# A nanobody interface on a pyocin knob domain-containing protein

The target is a pyocin knob domain-containing protein from Phocaeicola vulgatus, and the sequence studied may be just one of its domains. The site spans several strands and their adjoining loops, mixing aromatic and aliphatic side chains with small polar ones.

Target sequence: MIQILLGELMKFFPIKGGINPGTDLNTIGGAGIYNLSGEYTNAPFSQSWGNLIVLSDGSKTQIVTEYTGSTFSIFIRGDNSRKWYKVNLTKDI

The binder is a nanobody of 119 residues, with this starting sequence: QVKLEESGGGLVQAGRSLRLSCAASEHIFVVDSMGWFRQAPGKERESVAVIRVMQEKASYADSVKGRFTISRDNAKKTLYLQMNSLKPEDTAVYYCAARQWGWIFTRSWGQGTQVTVSS

Modelled complex:
């Protein structure tokens, strides 16, 4: 019972691992968190490290984070234009 | 945590070559990807080259494509950056970094090695 329940919970928001460089981010529709390591088609950065977050299966909403060790950036898209919008961050303290 | 130590930096004339090395700690773990980043004075840290360890697939910043080559010696657990045809704009502190498999936000970073390219 507990192992079945834990397995069902892990399906709720899975950690999907890495996406191969060169992959078109427009094709990623499975819910979860993915590692981005390199260059991708239709990405909001040219080449870097980050994560892709897809909130629900088949959702057009994608969130990309990028962290370079000195800069943290968040990009969001979700409409039919597939245009990325950068979130402006204010550093606290 | 993986401990990373860079070496091979220095002063070099434009047009010449330099090879950076990054030694991983004695701890053995599954690494998803490794990379070289650099930070020039007054600029943000930027990605230079990244390699997916298991796939051995590399990606490069446009500014270094054709000049820099990232590689890894699996036996020595050492990451390399071969930098050819160096330009003054390549002057920066170069950082080695690694992302462990299964970690989302955490990266291990080296202390950095200075590369200075004189004209």
């Amino acid at each position: 019972m507990i192992q079945i329940l834990l397995g069902e919970l892990m399906k709720f928001f899975p950690i999907k691992g890495g996406i191969n460089p060169g992959t078109d981010l427009n094709t990623i529709g499975g819910a979860g968190i993915y590692n981005l390591s390199g260059e991708y088609t239709n990405a909001p950065f040219s080449q870097s490290w980050g994560n892709l977050i897809v909130l629900s299966d088949g959702s057009k909403t994608q969130i990309v984070t990028e962290y370079t060790g000195s800069t943290f950036s968040i990009f969001i898209r979700g409409d039919n234009s597939r245009k990325w919008y950068k979130v402006n961050l204010t550093k606290d303290i | 945590q993986v401990k990373l130590e860079e070496s091979g930096g220095g002063l070099v004339q434009a047009g010449r070559s330099l090879r950076l090395s990054c030694a991983a700690s004695e701890h053995i773990f599954v690494v998803d990807s490794m990379g070289w980043f650099r930070q020039a004075p007054g600029k943000e840290r930027e990605s230079v080259a990244v390699i997916r360890v298991m796939q051995e697939k590399a990606s490069y910043a446009d500014s270094v494509k054709g000049r820099f080559t990232i590689s890894r010696d699996n036996a020595k657990k050492t990451l390399y950056l071969q930098m050819n045809s160096l330009k003054p704009e390549d002057t920066a502190v170069y950082y080695c970094a690694a992302r462990q498999w299964g970690w989302i936000f955490t990266r291990s970073w080296g202390q950095g090695t200075q590369v200075t390219v004189s004209s």

Residues are numbered sequentially along each chain, not by an antibody convention. All structures and binding effects here come from modelling, and none is an experimental result. Each variant is built on the best design so far and compared with it. Swaps are always in the binder, and target residues are identified as such.

## The CDRs along target Gly18 to Pro21 and Asn35 to Glu39

The first variant combines Ser33 to Tyr in CDR1 with Ser59 to Pro in CDR2, and predicted affinity falls. Ser33 originally hydrogen-bonds to target Ser37, while Ser59 lies against target Gly38, Glu39 and Gln47 and bonds to the Glu39 backbone. The variant cannot be placed reliably on the target. Tyrosine may be too large and proline cannot donate a hydrogen bond, but their effects are inseparable here.

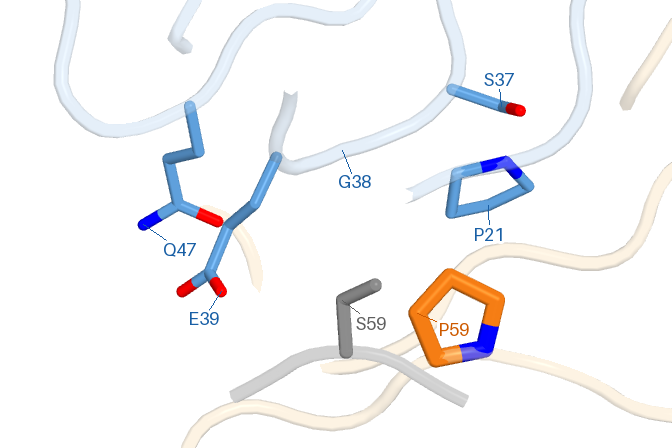
Ser59 to Pro near target Gly38, Glu39 and Gln47, with the old side chain in gray, the new one in orange and target residues in blue. Dashes in these pictures mark polar contacts in a single prediction; the text follows the consensus of the predictions, so the two can differ.

Arg52 to Asn with Ser59 to Arg, both in CDR2, is inferior by the score. Arg52 normally rests on target Gly18 and Pro21 and hydrogen-bonds to the backbone of target Ile19. No dependable complex emerges. Asparagine may fall short of that loop, and arginine may crowd the space that Ser59 occupies.

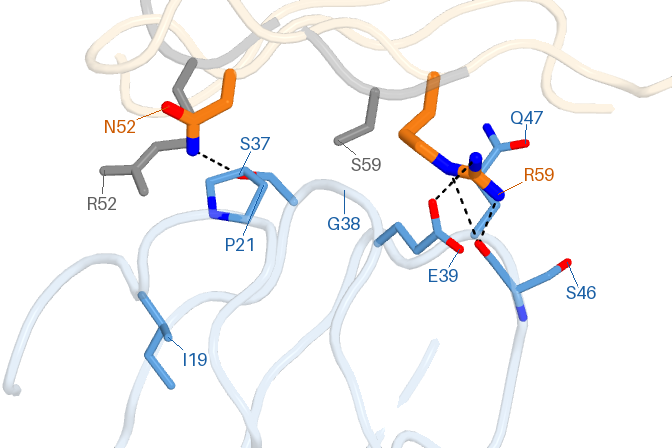
Ser59 to Arg and Arg52 to Asn, with target Ile19, Pro21, Glu39 and Gln47.

With Ser33 to Gly and, in CDR3, Arg99 to Ile, computed binding goes down. Arg99 packs against target Asn35 and Trp49 and hydrogen-bonds to target Ser37 and the backbones of target Leu36 and Gly50. The variant's placement is uncertain, but neither new side chain could hydrogen-bond to target Ser37 as the old ones do.

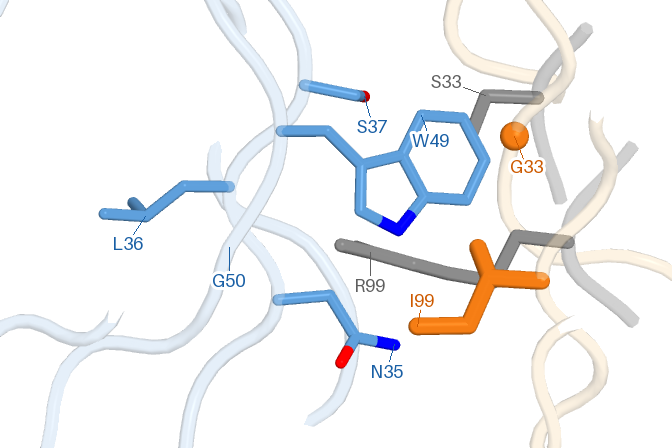
Arg99 to Ile and Ser33 to Gly, with target Asn35, Leu36, Ser37, Trp49 and Gly50.

Pairing Asp32 to Val in CDR1 with Arg52 to Gly is predicted to impair binding. Asp32 only grazes target Asn35 and Ser37, whereas glycine removes the whole side chain that reaches target Gly18 to Pro21. The latter seems the likelier cause, though no reliable structure is available to check it.

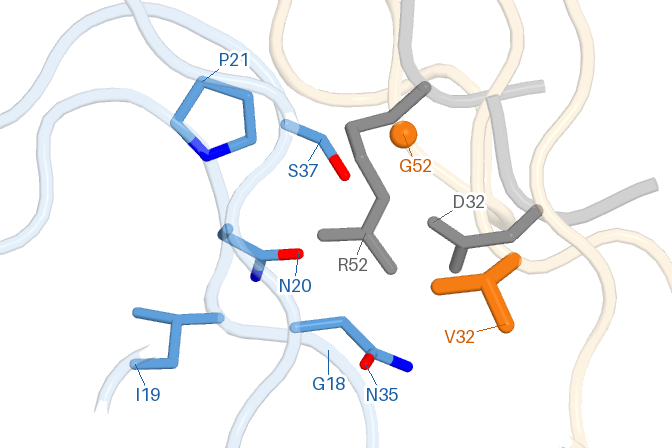
Arg52 to Gly and Asp32 to Val, with target Gly18 to Pro21, Asn35 and Ser37.

## CDR3 and the surface around target Trp49

Ala97 to Tyr together with Ala98 to Tyr makes predicted affinity fall. At the base of CDR3, Ala97 sits against target Trp49 and Ala98 just brushes it. The model finds no convincing arrangement for the variant, perhaps because two added rings do not fit there.

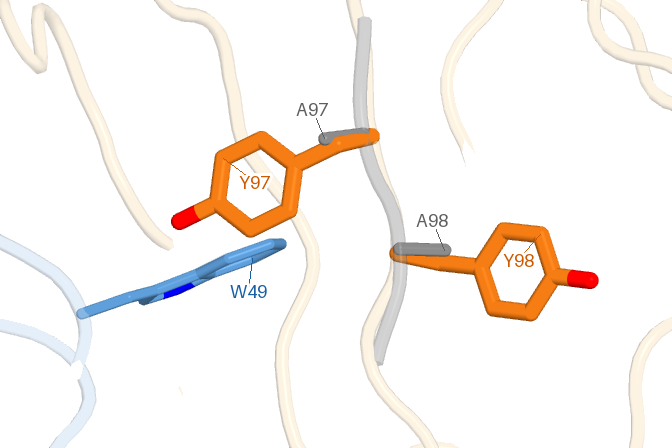
Ala97 to Tyr and Ala98 to Tyr beside target Trp49, with the variant laid onto the earlier design's pose.

The variant with Arg52 to Lys and the CDR3 swap Ile104 to Tyr is inferior by the score. Ile104 makes hydrophobic contact with target Ile15 and Ile33, and the variant's contacts cannot be established. Lysine keeps the charge but lacks arginine's flat, multiply hydrogen-bonding tip, while tyrosine is larger and more polar than isoleucine. Either difference could matter.

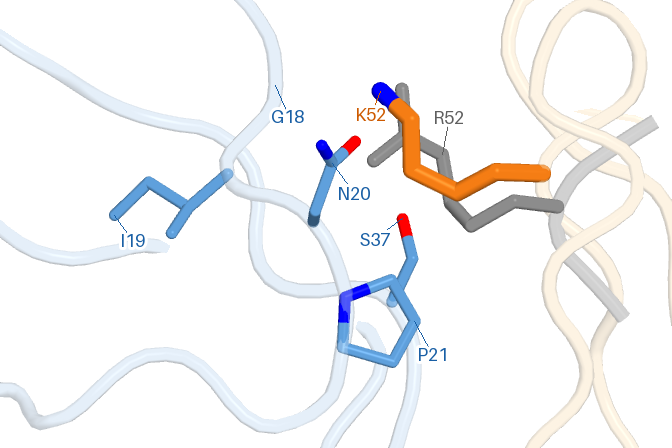
Arg52 to Lys, with target Gly18 to Pro21 and Ser37.

Ala97 to Glu, made alone, is predicted to impair binding. The alanine's contact with target Trp49 gives way to an uncertain complex. Burying a carboxylate against that ring is probably costly, and together with the tyrosine variant this suggests that position 97 suits a small nonpolar residue.

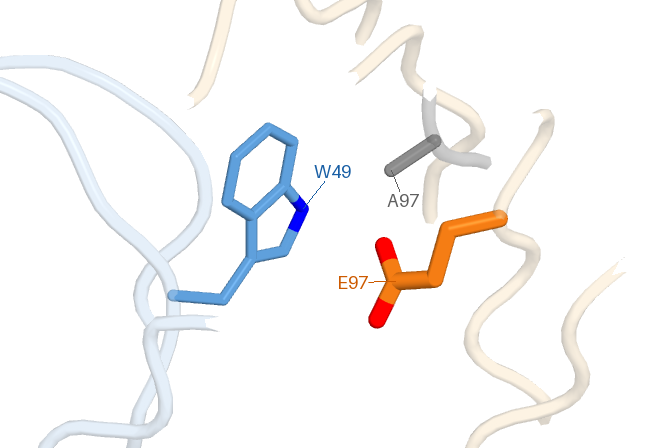
Ala97 to Glu next to target Trp49.

When CDR3 takes the single swap Arg107 to Pro, computed binding goes up. Arginine contacts target Trp49 and Tyr67; proline keeps the Trp49 contact, and neighbouring Thr106 now meets target Tyr67. Ser59 loses contact with target Gly38. Proline may stiffen the loop while offering a compact nonpolar face to the tryptophan. Pro107 is carried forward.

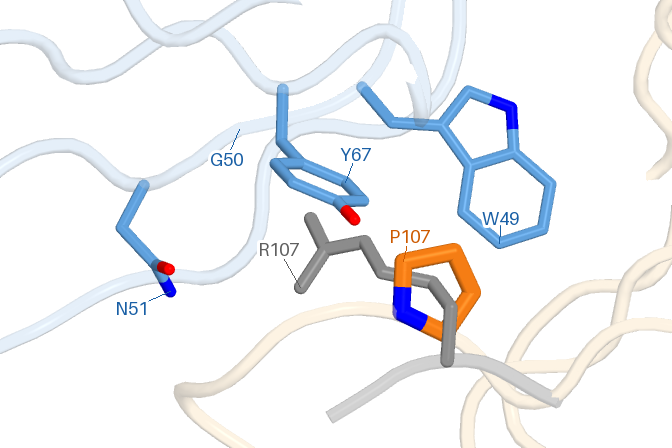
Arg107 to Pro, with target Trp49, Gly50, Asn51 and Tyr67.

## CDR1 and CDR2 beside target Ser37 and Pro21

With Ser33 to Asn and Gly35 to Glu, both in CDR1, predicted affinity falls sharply. Ser33 now touches target Trp49 as well as bonding to target Ser37, and Gly35 lies at the edge of the same ring. No trustworthy binding mode is found. As at position 97, added bulk or charge near the tryptophan may be responsible.

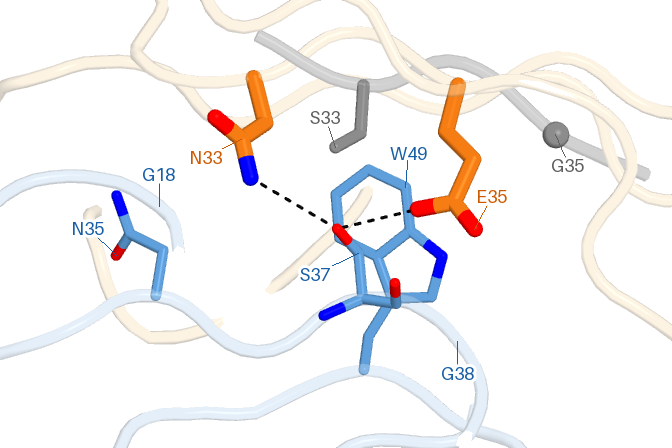
Ser33 to Asn and Gly35 to Glu, with target Asn35, Ser37 and Trp49.

Computed binding goes down for Asp32 to Arg combined with Ala98 to Met. Arg32 packs against target Asn35, which aspartate only skims, and Met98 remains marginal to target Trp49. Some contacts appear elsewhere, but Arg99 loses its packing on target Asn35, and framework Glu44 and Arg45 lose contacts with target Thr71 and Ser70, respectively. The new arginine may be competing with Arg99.

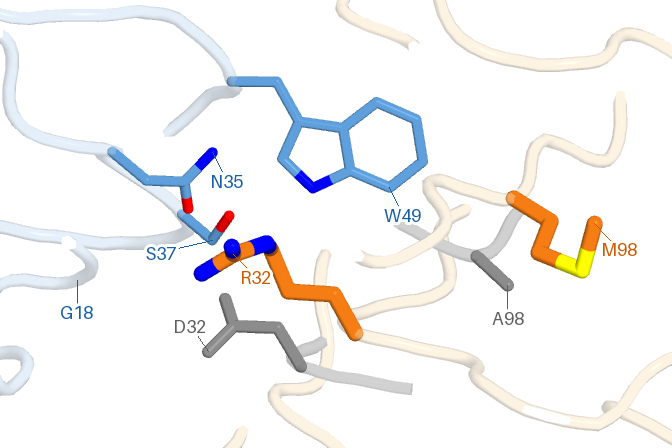
Asp32 to Arg and Ala98 to Met, with target Gly18, Asn35, Ser37 and Trp49.

The CDR2 pair Lys57 to Ile and Ala58 to Thr is predicted to improve binding. Lysine touches only target Pro21, whereas isoleucine covers both target Asn20 and Pro21, and position 58 makes no lasting contact in either form. Ser59 also reaches target Pro21, and Arg99 gains a hydrogen bond to target Tyr67. A branched nonpolar side chain plausibly suits the proline ring, although Thr58 could contribute indirectly. Both swaps join Pro107 in the best design so far.

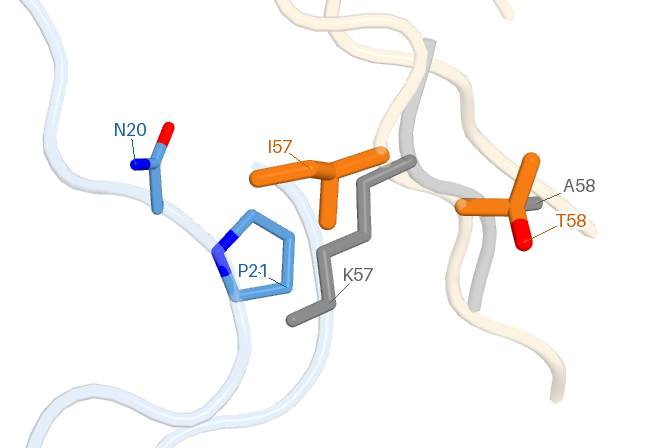
Lys57 to Ile and Ala58 to Thr, with target Asn20 and Pro21.

## CDR3 between target Tyr67 and Ile15

Thr106 to Ala leaves predicted affinity about the same. Alanine still packs against target Tyr67, so the threonine hydroxyl seems dispensable, while Arg45 loses a backbone hydrogen bond to target Thr68. Thr106 is retained.

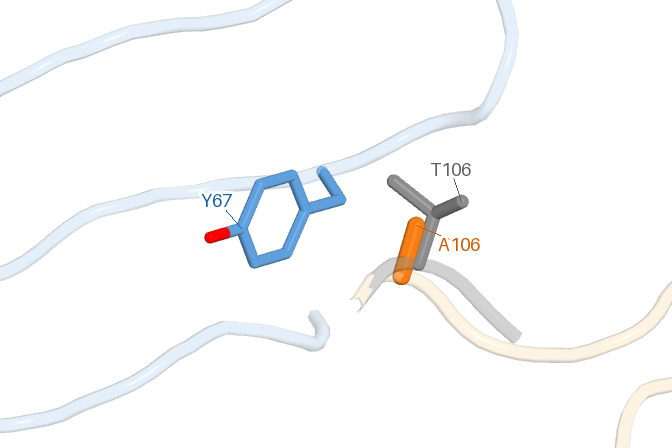
Thr106 to Ala beside target Tyr67.

Gly102 to Ser is inferior by the score. Glycine makes glancing contact with target Ile15, and serine has no persistent partner. Arg99 trades its hydrogen bond to target Tyr67 for bonds to target Asn35 and Asn51, Ser33 leaves target Trp49, and Ser59 moves from target Pro21 to Gln47. These mixed changes give no clear explanation, though the loop may need glycine's backbone freedom.

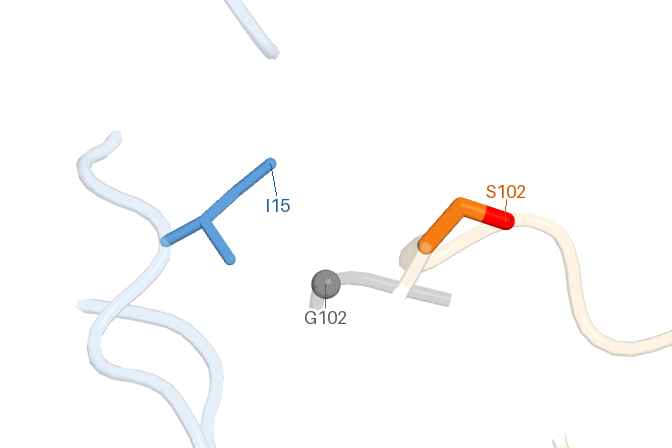
Gly102 to Ser near target Ile15.

## The region from target Asn20 to Asn35 and Ser37

Arg52 to Gly with Gln55 to Leu, also in CDR2, is predicted to impair binding severely. In the best design so far, Arg52 runs along target Gly18 to Pro21 and hydrogen-bonds to target Asn20, which Gln55 scarcely reaches. The variant has no well-defined position on the target. Losing the arginine's extensive contact is the more plausible cause.

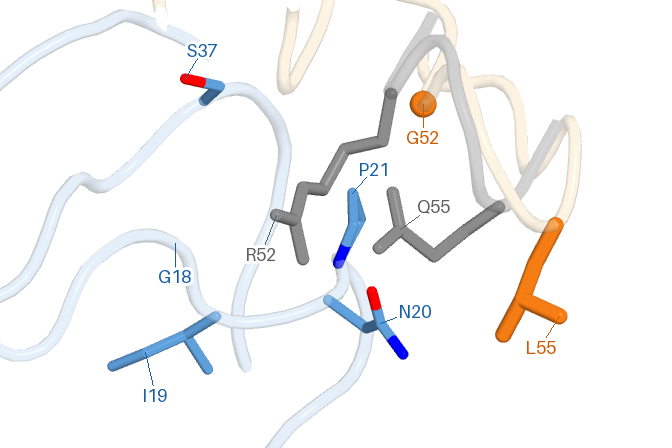
Arg52 to Gly and Gln55 to Leu, with target Gly18 to Pro21 and Ser37.

Ser33 to Ala with the CDR3 swap Trp103 to Asn is superior by the score. Ala33 keeps the contact with target Trp49 but gives up the hydrogen bond to target Ser37, showing that this bond is dispensable here. Position 103 bonds to target Asn35 through its backbone both before and after, and Arg99 loses its bond to the target Gly50 backbone. The contacts do not account for the gain, and neither swap is tested alone. Both are carried forward.

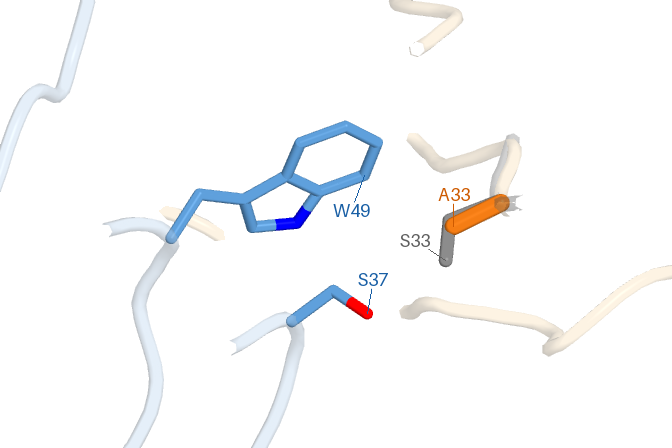
Ser33 to Ala, with target Ser37 and Trp49.

For Arg52 to Ile with Arg99 to Leu, computed binding goes down steeply. Ile52 retains only the contact with target Pro21, losing hydrogen bonds to target Asn20 and the Gly18 backbone. Leu99 still packs against target Asn35 and Trp49 but cannot bond to target Leu36 or Ser37. Thr106 also leaves target Tyr67, while Ile104 gains a backbone bond to target Asn51. Nonpolar packing apparently cannot replace the arginines' polar contacts.

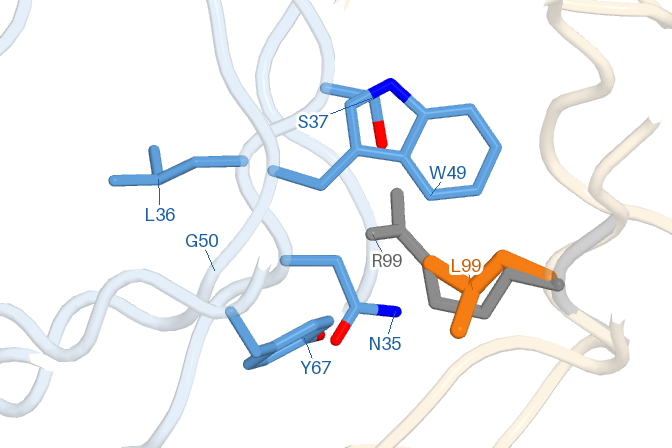
Arg99 to Leu, with target Asn35, Leu36, Ser37 and Trp49.

Predicted affinity falls with Gln55 to Asn and Arg99 to Leu. Asn55 forms a hydrogen bond to target Asn20, but Leu99 again lacks the bonds to target Leu36 and Ser37, and Asn103 loses its backbone bond to target Asn35. The decline is smaller than in the preceding variant, consistent with a benefit from keeping Arg52.

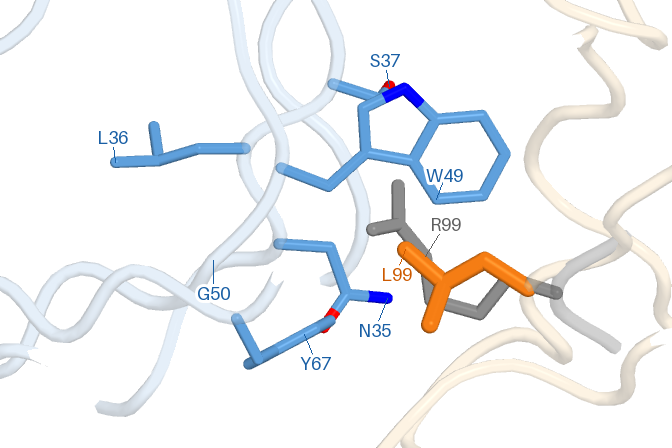
Arg99 to Leu, with target Asn35 to Ser37, Trp49, Gly50 and Tyr67.

The combination of Arg52 to Ile and Gln55 to Asn is far inferior by the score. The nanobody shifts: Ile52 contacts target Gly18, Asn35 and Ser37, away from target Asn20 and Pro21, and Asn55 bonds to the target Gly18 backbone. CDR1 and CDR2 gain further contacts, but framework Glu44, Arg45 and Ser47 lose interactions with target Thr71, Thr68 and Gln47, respectively. Among these three overlapping pairs, both large losses involve Ile52, which suggests that Arg52 helps hold the binder in register.

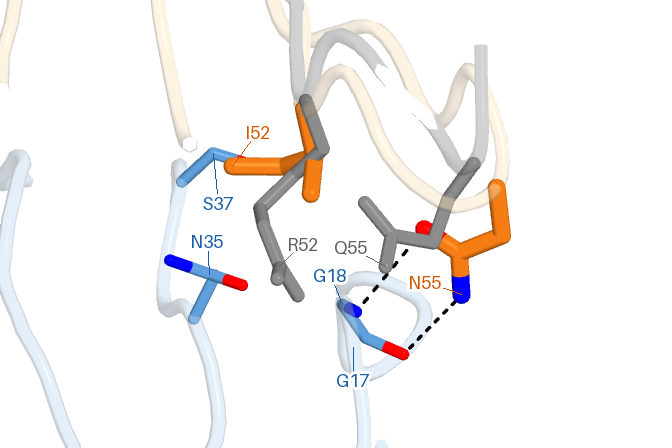
Arg52 to Ile and Gln55 to Asn, with target Gly17, Gly18, Asn35 and Ser37 and the old binder laid onto the new pose.

## The interface as a whole

The best design overall carries Ser33 to Ala, Lys57 to Ile, Ala58 to Thr, Trp103 to Asn and Arg107 to Pro. Its predicted affinity is far above that of the starting design, and its interface is modelled with moderate confidence.

Final sequence: QVKLEESGGGLVQAGRSLRLSCAASEHIFVVDAMGWFRQAPGKERESVAVIRVMQEITSYADSVKGRFTISRDNAKKTLYLQMNSLKPEDTAVYYCAARQWGNIFTPSWGQGTQVTVSS

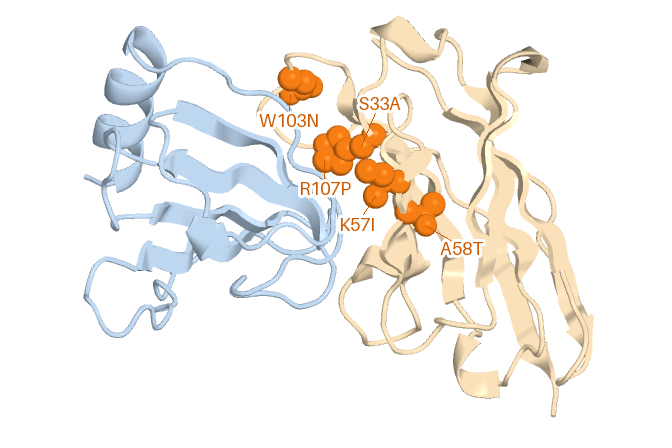
The final complex, with the target in pale blue, the binder in pale orange and side chains that differ from the start as orange spheres.

The predictions favor a largely nonpolar surround for target Trp49, provided by Ala33, Phe37, Val50, Ala97 and Pro107. They also favor arginine at positions 52 and 99, the first hydrogen-bonding to target Gly18 and Asn20 and the second to target Leu36 and Ser37. Every variant replacing either arginine fares worse, although each also carries a second swap.

Around this core, the preferred design places branched nonpolar residues at position 57, against target Pro21, and at 104, against target Ile15 and Ile33. It keeps a small polar residue at 59 and glycine at 102, while 106 accepts threonine or alanine. Framework contacts with target Gln47 and Thr68 to Thr71, and the Lys65 salt bridge to target Glu39, complete the interface but are not tested directly. The changes to avoid, on these predictions, are large or acidic side chains at positions 33, 35 and 97 beside target Trp49, and shorter or nonpolar substitutes for Arg52 and Arg99.